Q: What is the target?

A: A DNA-binding protein from Niallia, possibly just one domain of it. The site consists mainly of strands and neighbouring loops. Structures and binding outcomes here are all computed, with no experiment behind them.

Q: Here is the target sequence: MENQIKIICPIDCGNAPKKQVLKEVCMAFALKEITSILEELADNITWNNIGQTSISGKEQVKQALIDDHTDQPTEIHIETIITHGNTGFVNGMVLMKNHHNYAFCHVYQFTSAGKKGKIKEITSYIIKLI

And the starting antibody Fv: VH: QVQLVESGGGLVKPGGSLRLSCAASGFTFSKAWMNWVRQAPGKGLEWVGRIKSKADSYTTDHAAPVKGRFAISRDDSENTLYLQMNSLKTEDTAVYYCTTDGYGDYVVSAEEFGVWGQGTMVTVSS VL: DIQMTQSPSSLSASVGDRVTITCRAGQSVNLYLNWYQQKPGKAPKLLIYAALLRMSGVPSRFSGSGSGTDFTLTISSLQREDFATYYCQQRYDLLSFGGGTKVEIK

Folding the sequences together gives this model.
């Protein structure tokens, strides 16, 4: 209860509806909040974890998140959120309790540009930091 | 825009007391951990102490040289941080800054990281 | 209290030079390290946080690197306005500062 995870983002990271969605999705992935993640996904979601895995389908994403046993984050630093049309981009760093930190870049494709669009594709680049 | 403004500095004799204030604006002060840092003339920066948020029961930590003599408090309704300095010594002479360190109990803007006031001078001299 | 050892304590350099300042922590501070610039008569200004991340508005000639115990601030091409004292600061366990590095322009 006392181990609150700190999230740091630029002052403008929520200055548009799609940016707010991406901020929340990024946080949910790092915090393994599976229900919150699944609510934002289209049924035909593809998740391409470049250099590692490619996952198709909402149920397969759910199972991959359940099977994920990576350590607990302590801080999530969002550097940049950019949105344009149906496309979104988030990069940053995650500091981990075991000190095995990583940088990330996630590119998102939405079903529509509107606030009610769902994520149909995620392309992820995850780089372990020293 | 995040802003911190210290006040209450001045000249005081050894053994005396002084209370510093730090007025905060532009961020959610009540959820932030706040610090005092001092700098003696011509010297480096020295951490003085920290006060946590309500979620951590406002617990404080102090640097060894000031432990027992200085007390840190806050008034979240007035967005104000305080430093009560008692039993002052000549070695306490410094510019006193309030600052954030990015710790706290919630999501913060990166602009709240490492924000400093302009400082207030405390001179302890006979 | 985590001891922070900063070197050099001072240096002189010409405009355009590459300047490197180092900071060593007495124990691992992960990436919980900040770099500050302080000009005479002014409050410190945060340049780099989380060891690697540049604050908004900080020129790209400033960069931070390192993790754990060894950290570096690099100024890739020193400018006249970079005359200042630089401090590292850990926030892994309480706070502590390095002794500072005074950068003087020739």
């Amino acid at each position: 209860m006392e181990n609150q995870i700190k999230i740091i983002c630029p002052i403008d990271c929520g200055n548009a509806p799609k940016k707010q969605v991406l901020k929340e999705v990024c946080m949910a992935f790092a915090l393994k909040e599976i229900t919150s993640i699944l609510e934002e996904l289209a049924d035909n979601i593809t998740w391409n974890n470049i250099g590692q895995t490619s996952i198709s389908g909402k149920e397969q994403v759910k199972q991959a998140l359940i099977d994920d046993h990576t350590d607990q984050p302590t801080e999530i630093h969002i550097e940049t959120i950019i949105t344009h049309g149906n496309t979104g981009f988030v990069n940053g760093m995650v500091l981990m309790k075991n000190h095995h930190n990583y940088a990330f870049c996630h590119v998102y494709q939405f079903t529509s540009a509107g606030k009610k669009g769902k994520i149909k594709e995620i392309t992820s680049y995850i780089i372990k930091l020293i | 825009q995040v802003q911190l403004v210290e006040s209450g500095g001045g000249l005081v004799k050894p053994g005396g007391s002084l209370r510093l204030s730090c007025a905060a604006s532009g961020f959610t002060f009540s959820k932030a951990w706040m610090n005092w840092v001092r700098q003696a003339p011509g010297k480096g920066l020295e951490w003085v102490g920290r006060i946590k948020s309500k979620a951590d029961s406002y617990t404080t930590d102090h640097a060894a040289p000031v432990k027992g003599r200085f007390a840190i408090s806050r008034d979240d309704s007035e967005n104000t941080l305080y430093l009560q300095m008692n039993s002052l010594k000549t070695e306490d002479t410094a510019v006193y800054y309030c600052t954030t360190d990015g710790y706290g109990d919630y999501v913060v803007s990166a602009e709240e990281f490492g924000v400093w006031g302009q400082g207030t001078m405390v001179t302890v001299s006979s | 209290d985590i001891q922070m050892t900063q070197s050099p304590s001072s240096l002189s350099a010409s405009v355009g030079d590459r300047v490197t300042i180092t900071c060593r922590a007495g124990q691992s501070v992960n990436l919980y390290l900040n770099w500050y610039q302080q000009k005479p008569g002014k409050a410190p200004k945060l340049l780099i946080y989380a060891a690697l991340l540049r604050m908004s508005g900080v020129p790209s000639r400033f960069s931070g690197s390192g993790s754990g115990t060894d950290f570096t601030l690099t100024i890739s091409s020193l400018q006249r306005e970079d005359f200042a004292t630089y401090y590292c600061q850990q926030r892994y366990d309480l706070l502590s500062f390095g002794g500072g590095t005074k950068v003087e322009i020739k």

How do they meet?

A: CDR-H3 pairs backbone to backbone with target Ile7 and Cys9, while VL covers the surface around target Glu75, His77, Met93 and Leu95. Numbering is sequential along each chain, and antibody residues are marked VH or VL.

Q: The first round is VH F113L + VL N30D. The phenylalanine packs against target Ile8 and His77; the asparagine touches His99 and hydrogen-bonds to Asn101. Is this a stronger or weaker candidate?

A: Stronger, by prediction, and it becomes the running best. VL Asp30 hydrogen-bonds to both target His99 and Asn101, while VH Leu113 only grazes Ile8. The added bond may help, but neither substitution is tested alone.

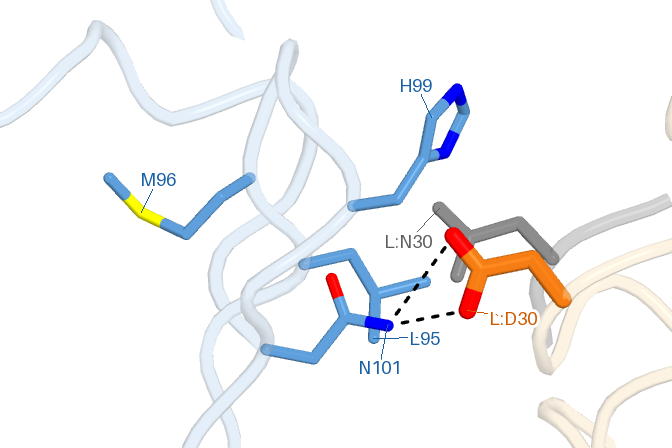
VL N30D near target His99 and Asn101, with the old side chain gray, the new one orange and target residues blue. Each close-up shows one of several predicted models, with close polar atoms joined by dashes; the text goes by what most predictions agree on, which may be fewer bonds.

Q: Would binding be better or worse after VL D30H, replacing that doubly bonded aspartate?

A: Far worse, the predictions say, with no reliable pose. A bulkier ring without the negative charge probably suits this target loop poorly.

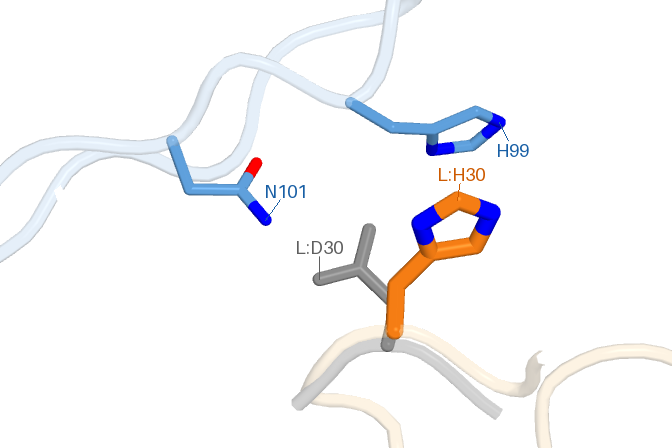
VL D30H beside target His99 and Asn101.

Q: In VH L113I + VL A50R, the leucine grazes target Ile8, and the alanine grazes His77 and Met93. Do we lose affinity?

A: Yes, predicted affinity falls sharply, and the pose is uncertain. Arginine may crowd a spot that fits alanine, though the isoleucine could also be responsible.

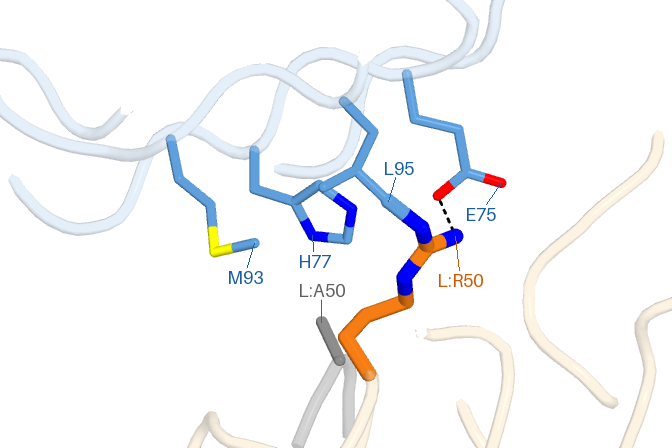
VL A50R with target Glu75, His77, Met93 and Leu95.

Q: VH Gly104 brushes target Lys6. If the running best acquires G104E, which way does binding move?

A: Probably nowhere; the prediction stays flat, and glycine stays. Glutamate also just brushes the lysine, forming no salt bridge. VH Ser109 picks up target Ile11, to no evident benefit.

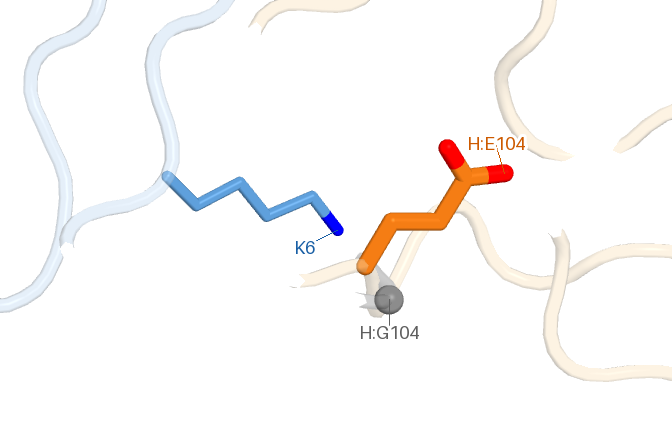
VH G104E beside target Lys6.

Q: VL Leu53 rests on target His77, Glu79 and Met93. Is L53K a stronger or weaker binder than the running best?

A: A weaker one, as modelled. Lysine forms a salt bridge with target Glu79 and keeps Met93, but loses His77, and VL Leu52 lets go of Met93. An exposed charge pair apparently cannot repay the lost packing.

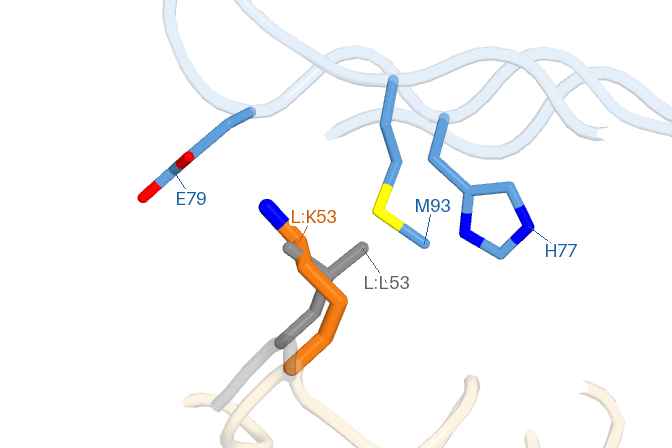
VL L53K with target His77, Glu79 and Met93.

Q: VL Tyr32 hydrogen-bonds to target Thr74 and packs against Glu75 and Leu95. Does Y32I improve binding?

A: No, computed binding declines steeply. Isoleucine keeps only target Leu95, presumably because it lacks both the ring's reach and the hydroxyl.

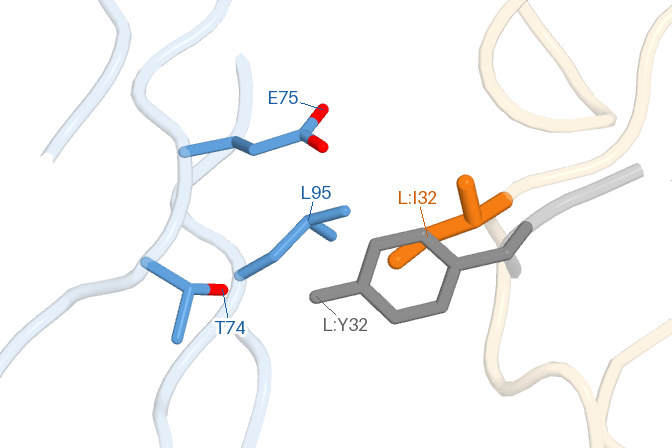
VL Y32I with target Thr74, Glu75 and Leu95.

Q: Would VL Y32N, replacing the same tyrosine, make a stronger or weaker candidate?

A: Much weaker, the model suggests. Asparagine hardly reaches target Glu75 and Leu95 and misses Thr74. Neither a shorter nonpolar side chain nor a shorter polar one seems able to do both of tyrosine's jobs.

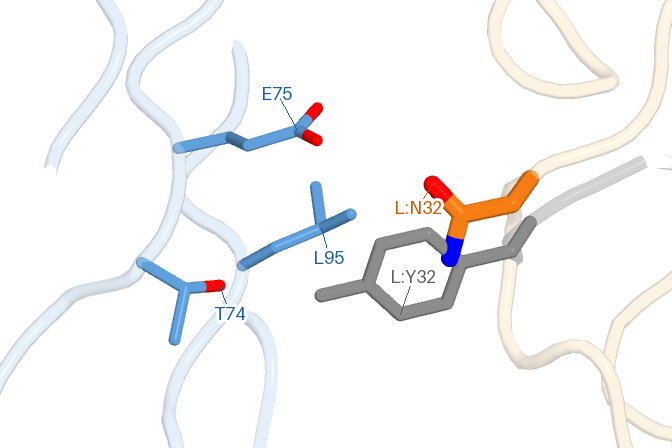
VL Y32N with target Thr74, Glu75 and Leu95.

Q: VL Asp30 still bonds to target His99 and Asn101. Is binding better or worse after D30E?

A: Far worse, by prediction. Glutamate makes the same contacts, so they do not explain the drop. Taken with histidine, it hints that this position needs a short side chain.

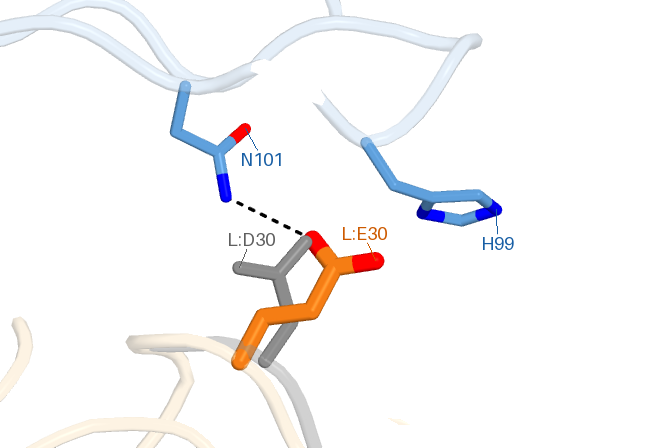
VL D30E beside target His99 and Asn101.

Q: VH Ala110 holds target Cys9 through a backbone hydrogen bond. Do we lose affinity with A110T?

A: No, we are predicted to gain it, and this becomes the running best. Threonine keeps the bond and packs against target Ile8, Cys9 and Pro10, while VH Ser109 reaches Ile11. Its branched side chain favors extended backbones and probably fills space that alanine leaves empty.

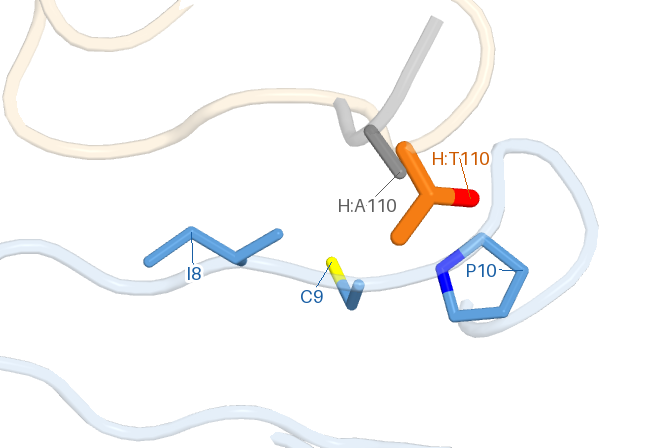
VH A110T with target Ile8, Cys9 and Pro10.

Q: VH Tyr106 now touches target Gln4 and shares a backbone bond with Ile7. Which way does Y106M move binding?

A: Upward in the model, so it is carried forward. Methionine keeps both contacts and adds target Leu31, while VH Val107 gains target Met27. A flexible nonpolar side chain likely settles well against these hydrophobic helix residues.

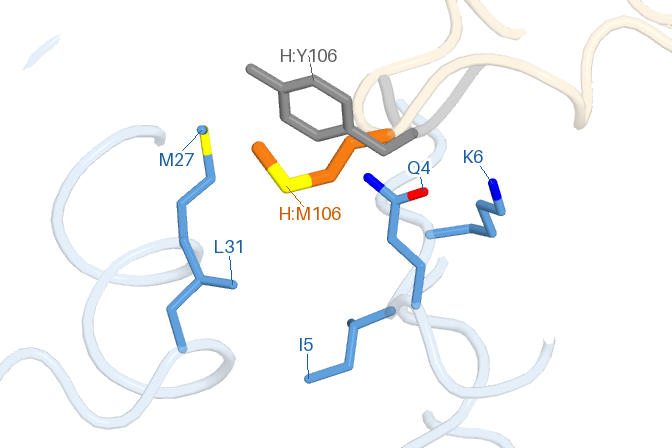
VH Y106M with target Gln4, Met27 and Leu31.

Q: VL Arg91 forms a salt bridge with target Glu75. Is R91G stronger or weaker than the running best?

A: Far weaker in the predictions, which settle on no dependable pose. Glycine cannot make the bridge and loosens the loop; either could matter.

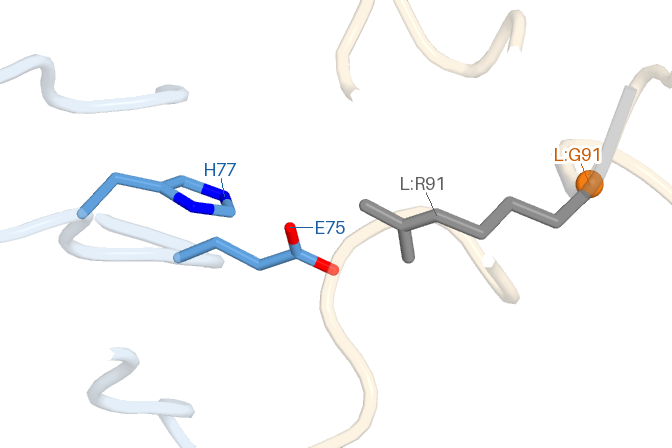
VL R91G laid onto the earlier design's pose, with target Glu75 and His77.

Q: In VH S53F + M106K, the serine has no lasting target contact, while the methionine touches target Gln4 and Leu31 and bonds to Ile7. Does binding improve?

A: No, modelled binding declines greatly. Neither new residue holds the target, and contacts with target Met27, Pro10 and His99 vanish too. A charge beside the hydrophobic patch is a plausible cause, but the two substitutions cannot be separated.

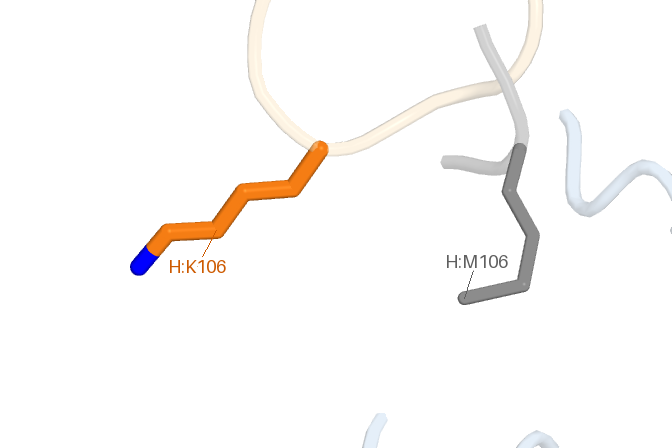
VH M106K, with the old binder laid onto the new pose and no target residue close enough to draw.

Q: VH Val107 sits against target Ile7 and Met27. Is V107P a stronger or weaker candidate?

A: Weaker, the computation indicates. Proline keeps target Ile7 but loses Met27, and VH Met106 loses its backbone bond to Ile7. The rigid ring probably distorts the pairing, which a new bond from VH Gly104 to target Lys6 does not offset.

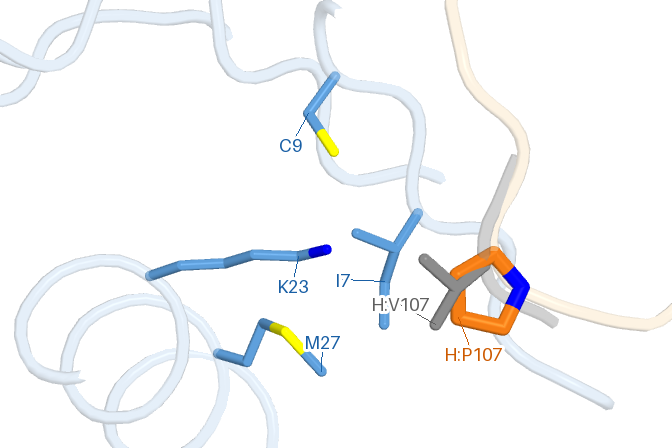
VH V107P with target Ile7, Cys9, Lys23 and Met27.

Q: VL Leu31 contacts target Met93, Leu95 and Asn101. Is binding better or worse after L31I?

A: Far worse, as computed. Isoleucine loses target Asn101, and VL Leu53 loses Glu79, although CDR-H3 gains contacts with Lys6. Branching nearer the backbone may shift how VL sits, but the contacts only partly explain so large a drop.

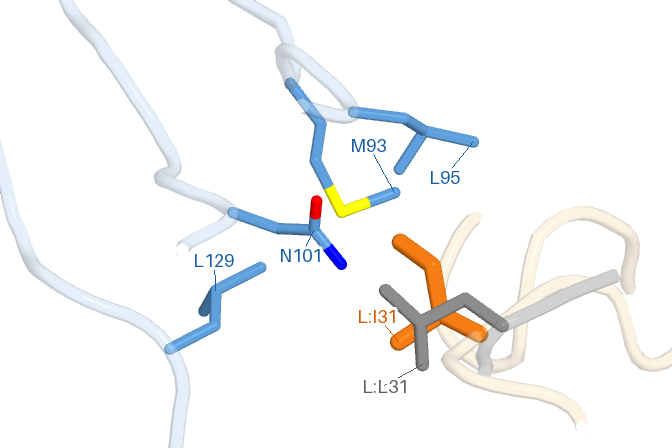
VL L31I with target Met93, Leu95, Asn101 and Leu129.

Q: VH Met106 lies against target Gln4 and Leu31 and bonds to Ile7. Do we lose affinity with M106F?

A: No, predicted affinity is about the same, and methionine stays. Phenylalanine keeps the backbone bond and packs against target Ile5, Ile7, Met27 and Leu31, giving up Gln4. Both side chains reach the helix, which may matter more than broader contact.

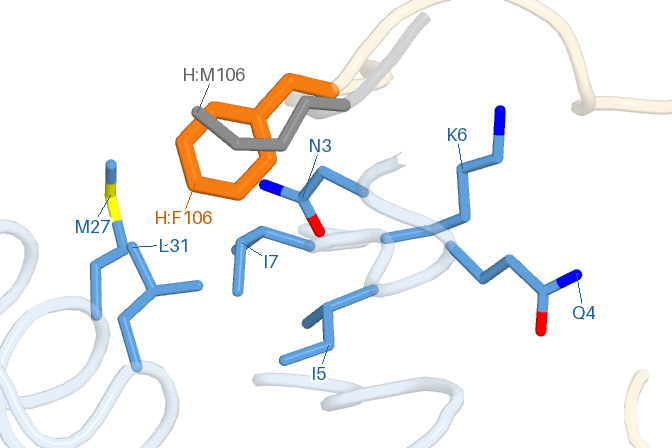
VH M106F with target Gln4, Ile5, Ile7, Met27 and Leu31.

Q: VH Tyr103 makes a backbone hydrogen bond to target Lys6 and touches Ile8 and Glu75. Which way does Y103L move binding?

A: Hardly at all in the prediction, so tyrosine stays. Leucine merely skims target Lys6; VL Ala50 gains His77 and VH Glu111 loses Pro10. The tyrosine's contacts appear dispensable.

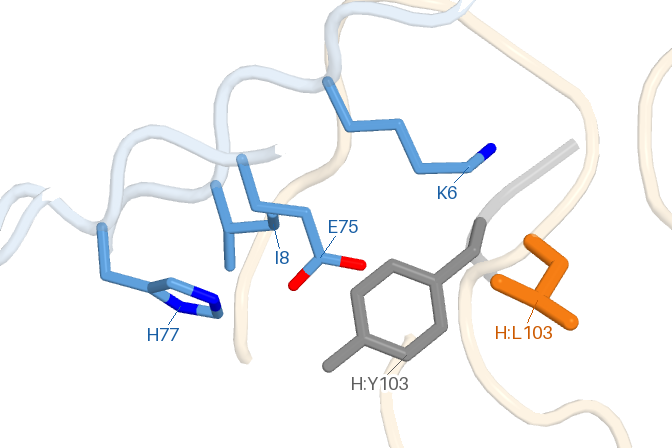
VH Y103L with target Lys6, Ile8, Glu75 and His77.

Q: Which design is best overall?

A: The one carrying VH Y106M + A110T + F113L and VL N30D. Its interface is confidently modelled, and it is predicted to bind far better than the start.

Its sequence is: VH: QVQLVESGGGLVKPGGSLRLSCAASGFTFSKAWMNWVRQAPGKGLEWVGRIKSKADSYTTDHAAPVKGRFAISRDDSENTLYLQMNSLKTEDTAVYYCTTDGYGDMVVSTEELGVWGQGTMVTVSS VL: DIQMTQSPSSLSASVGDRVTITCRAGQSVDLYLNWYQQKPGKAPKLLIYAALLRMSGVPSRFSGSGSGTDFTLTISSLQREDFATYYCQQRYDLLSFGGGTKVEIK

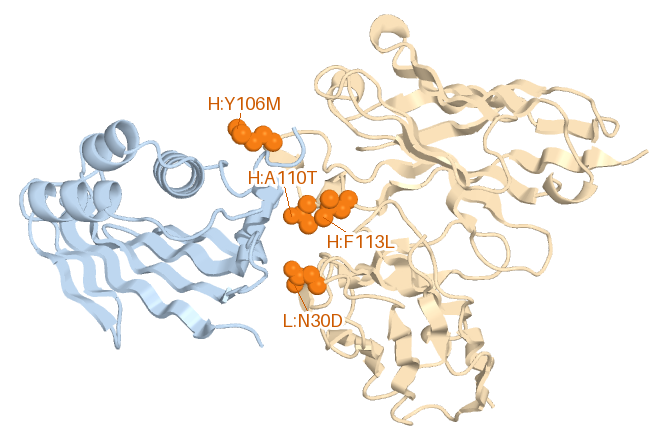
The final complex, with the target pale blue, the binder pale orange and side chains that differ from the start as orange spheres.

Q: What does this target want from a binder?

A: The predictions favor a CDR-H3 whose backbone pairs with target Ile7 and Cys9 through VH positions 106, 108 and 110. They prefer methionine or phenylalanine at VH 106 and valine at VH 107, facing target Leu31 and Met27, and threonine at VH 110.

On VL, they favor a short aspartate at 30 for target His99 and Asn101, leucines at 31 and 53 around target Met93, tyrosine at 32 for target Thr74 and Leu95, and arginine at 91 for target Glu75.

VH 103 and 104 tolerate the changes tried. The predictions argue against proline at VH 107, larger residues at VL 30, smaller ones at VL 32 or 91, and trading packing for charge at VL 53. Arginine at VL 50 and lysine at VH 106 are suspect, though tested only in pairs. Even look-alike substitutions, VL D30E and L31I, carry a heavy predicted cost.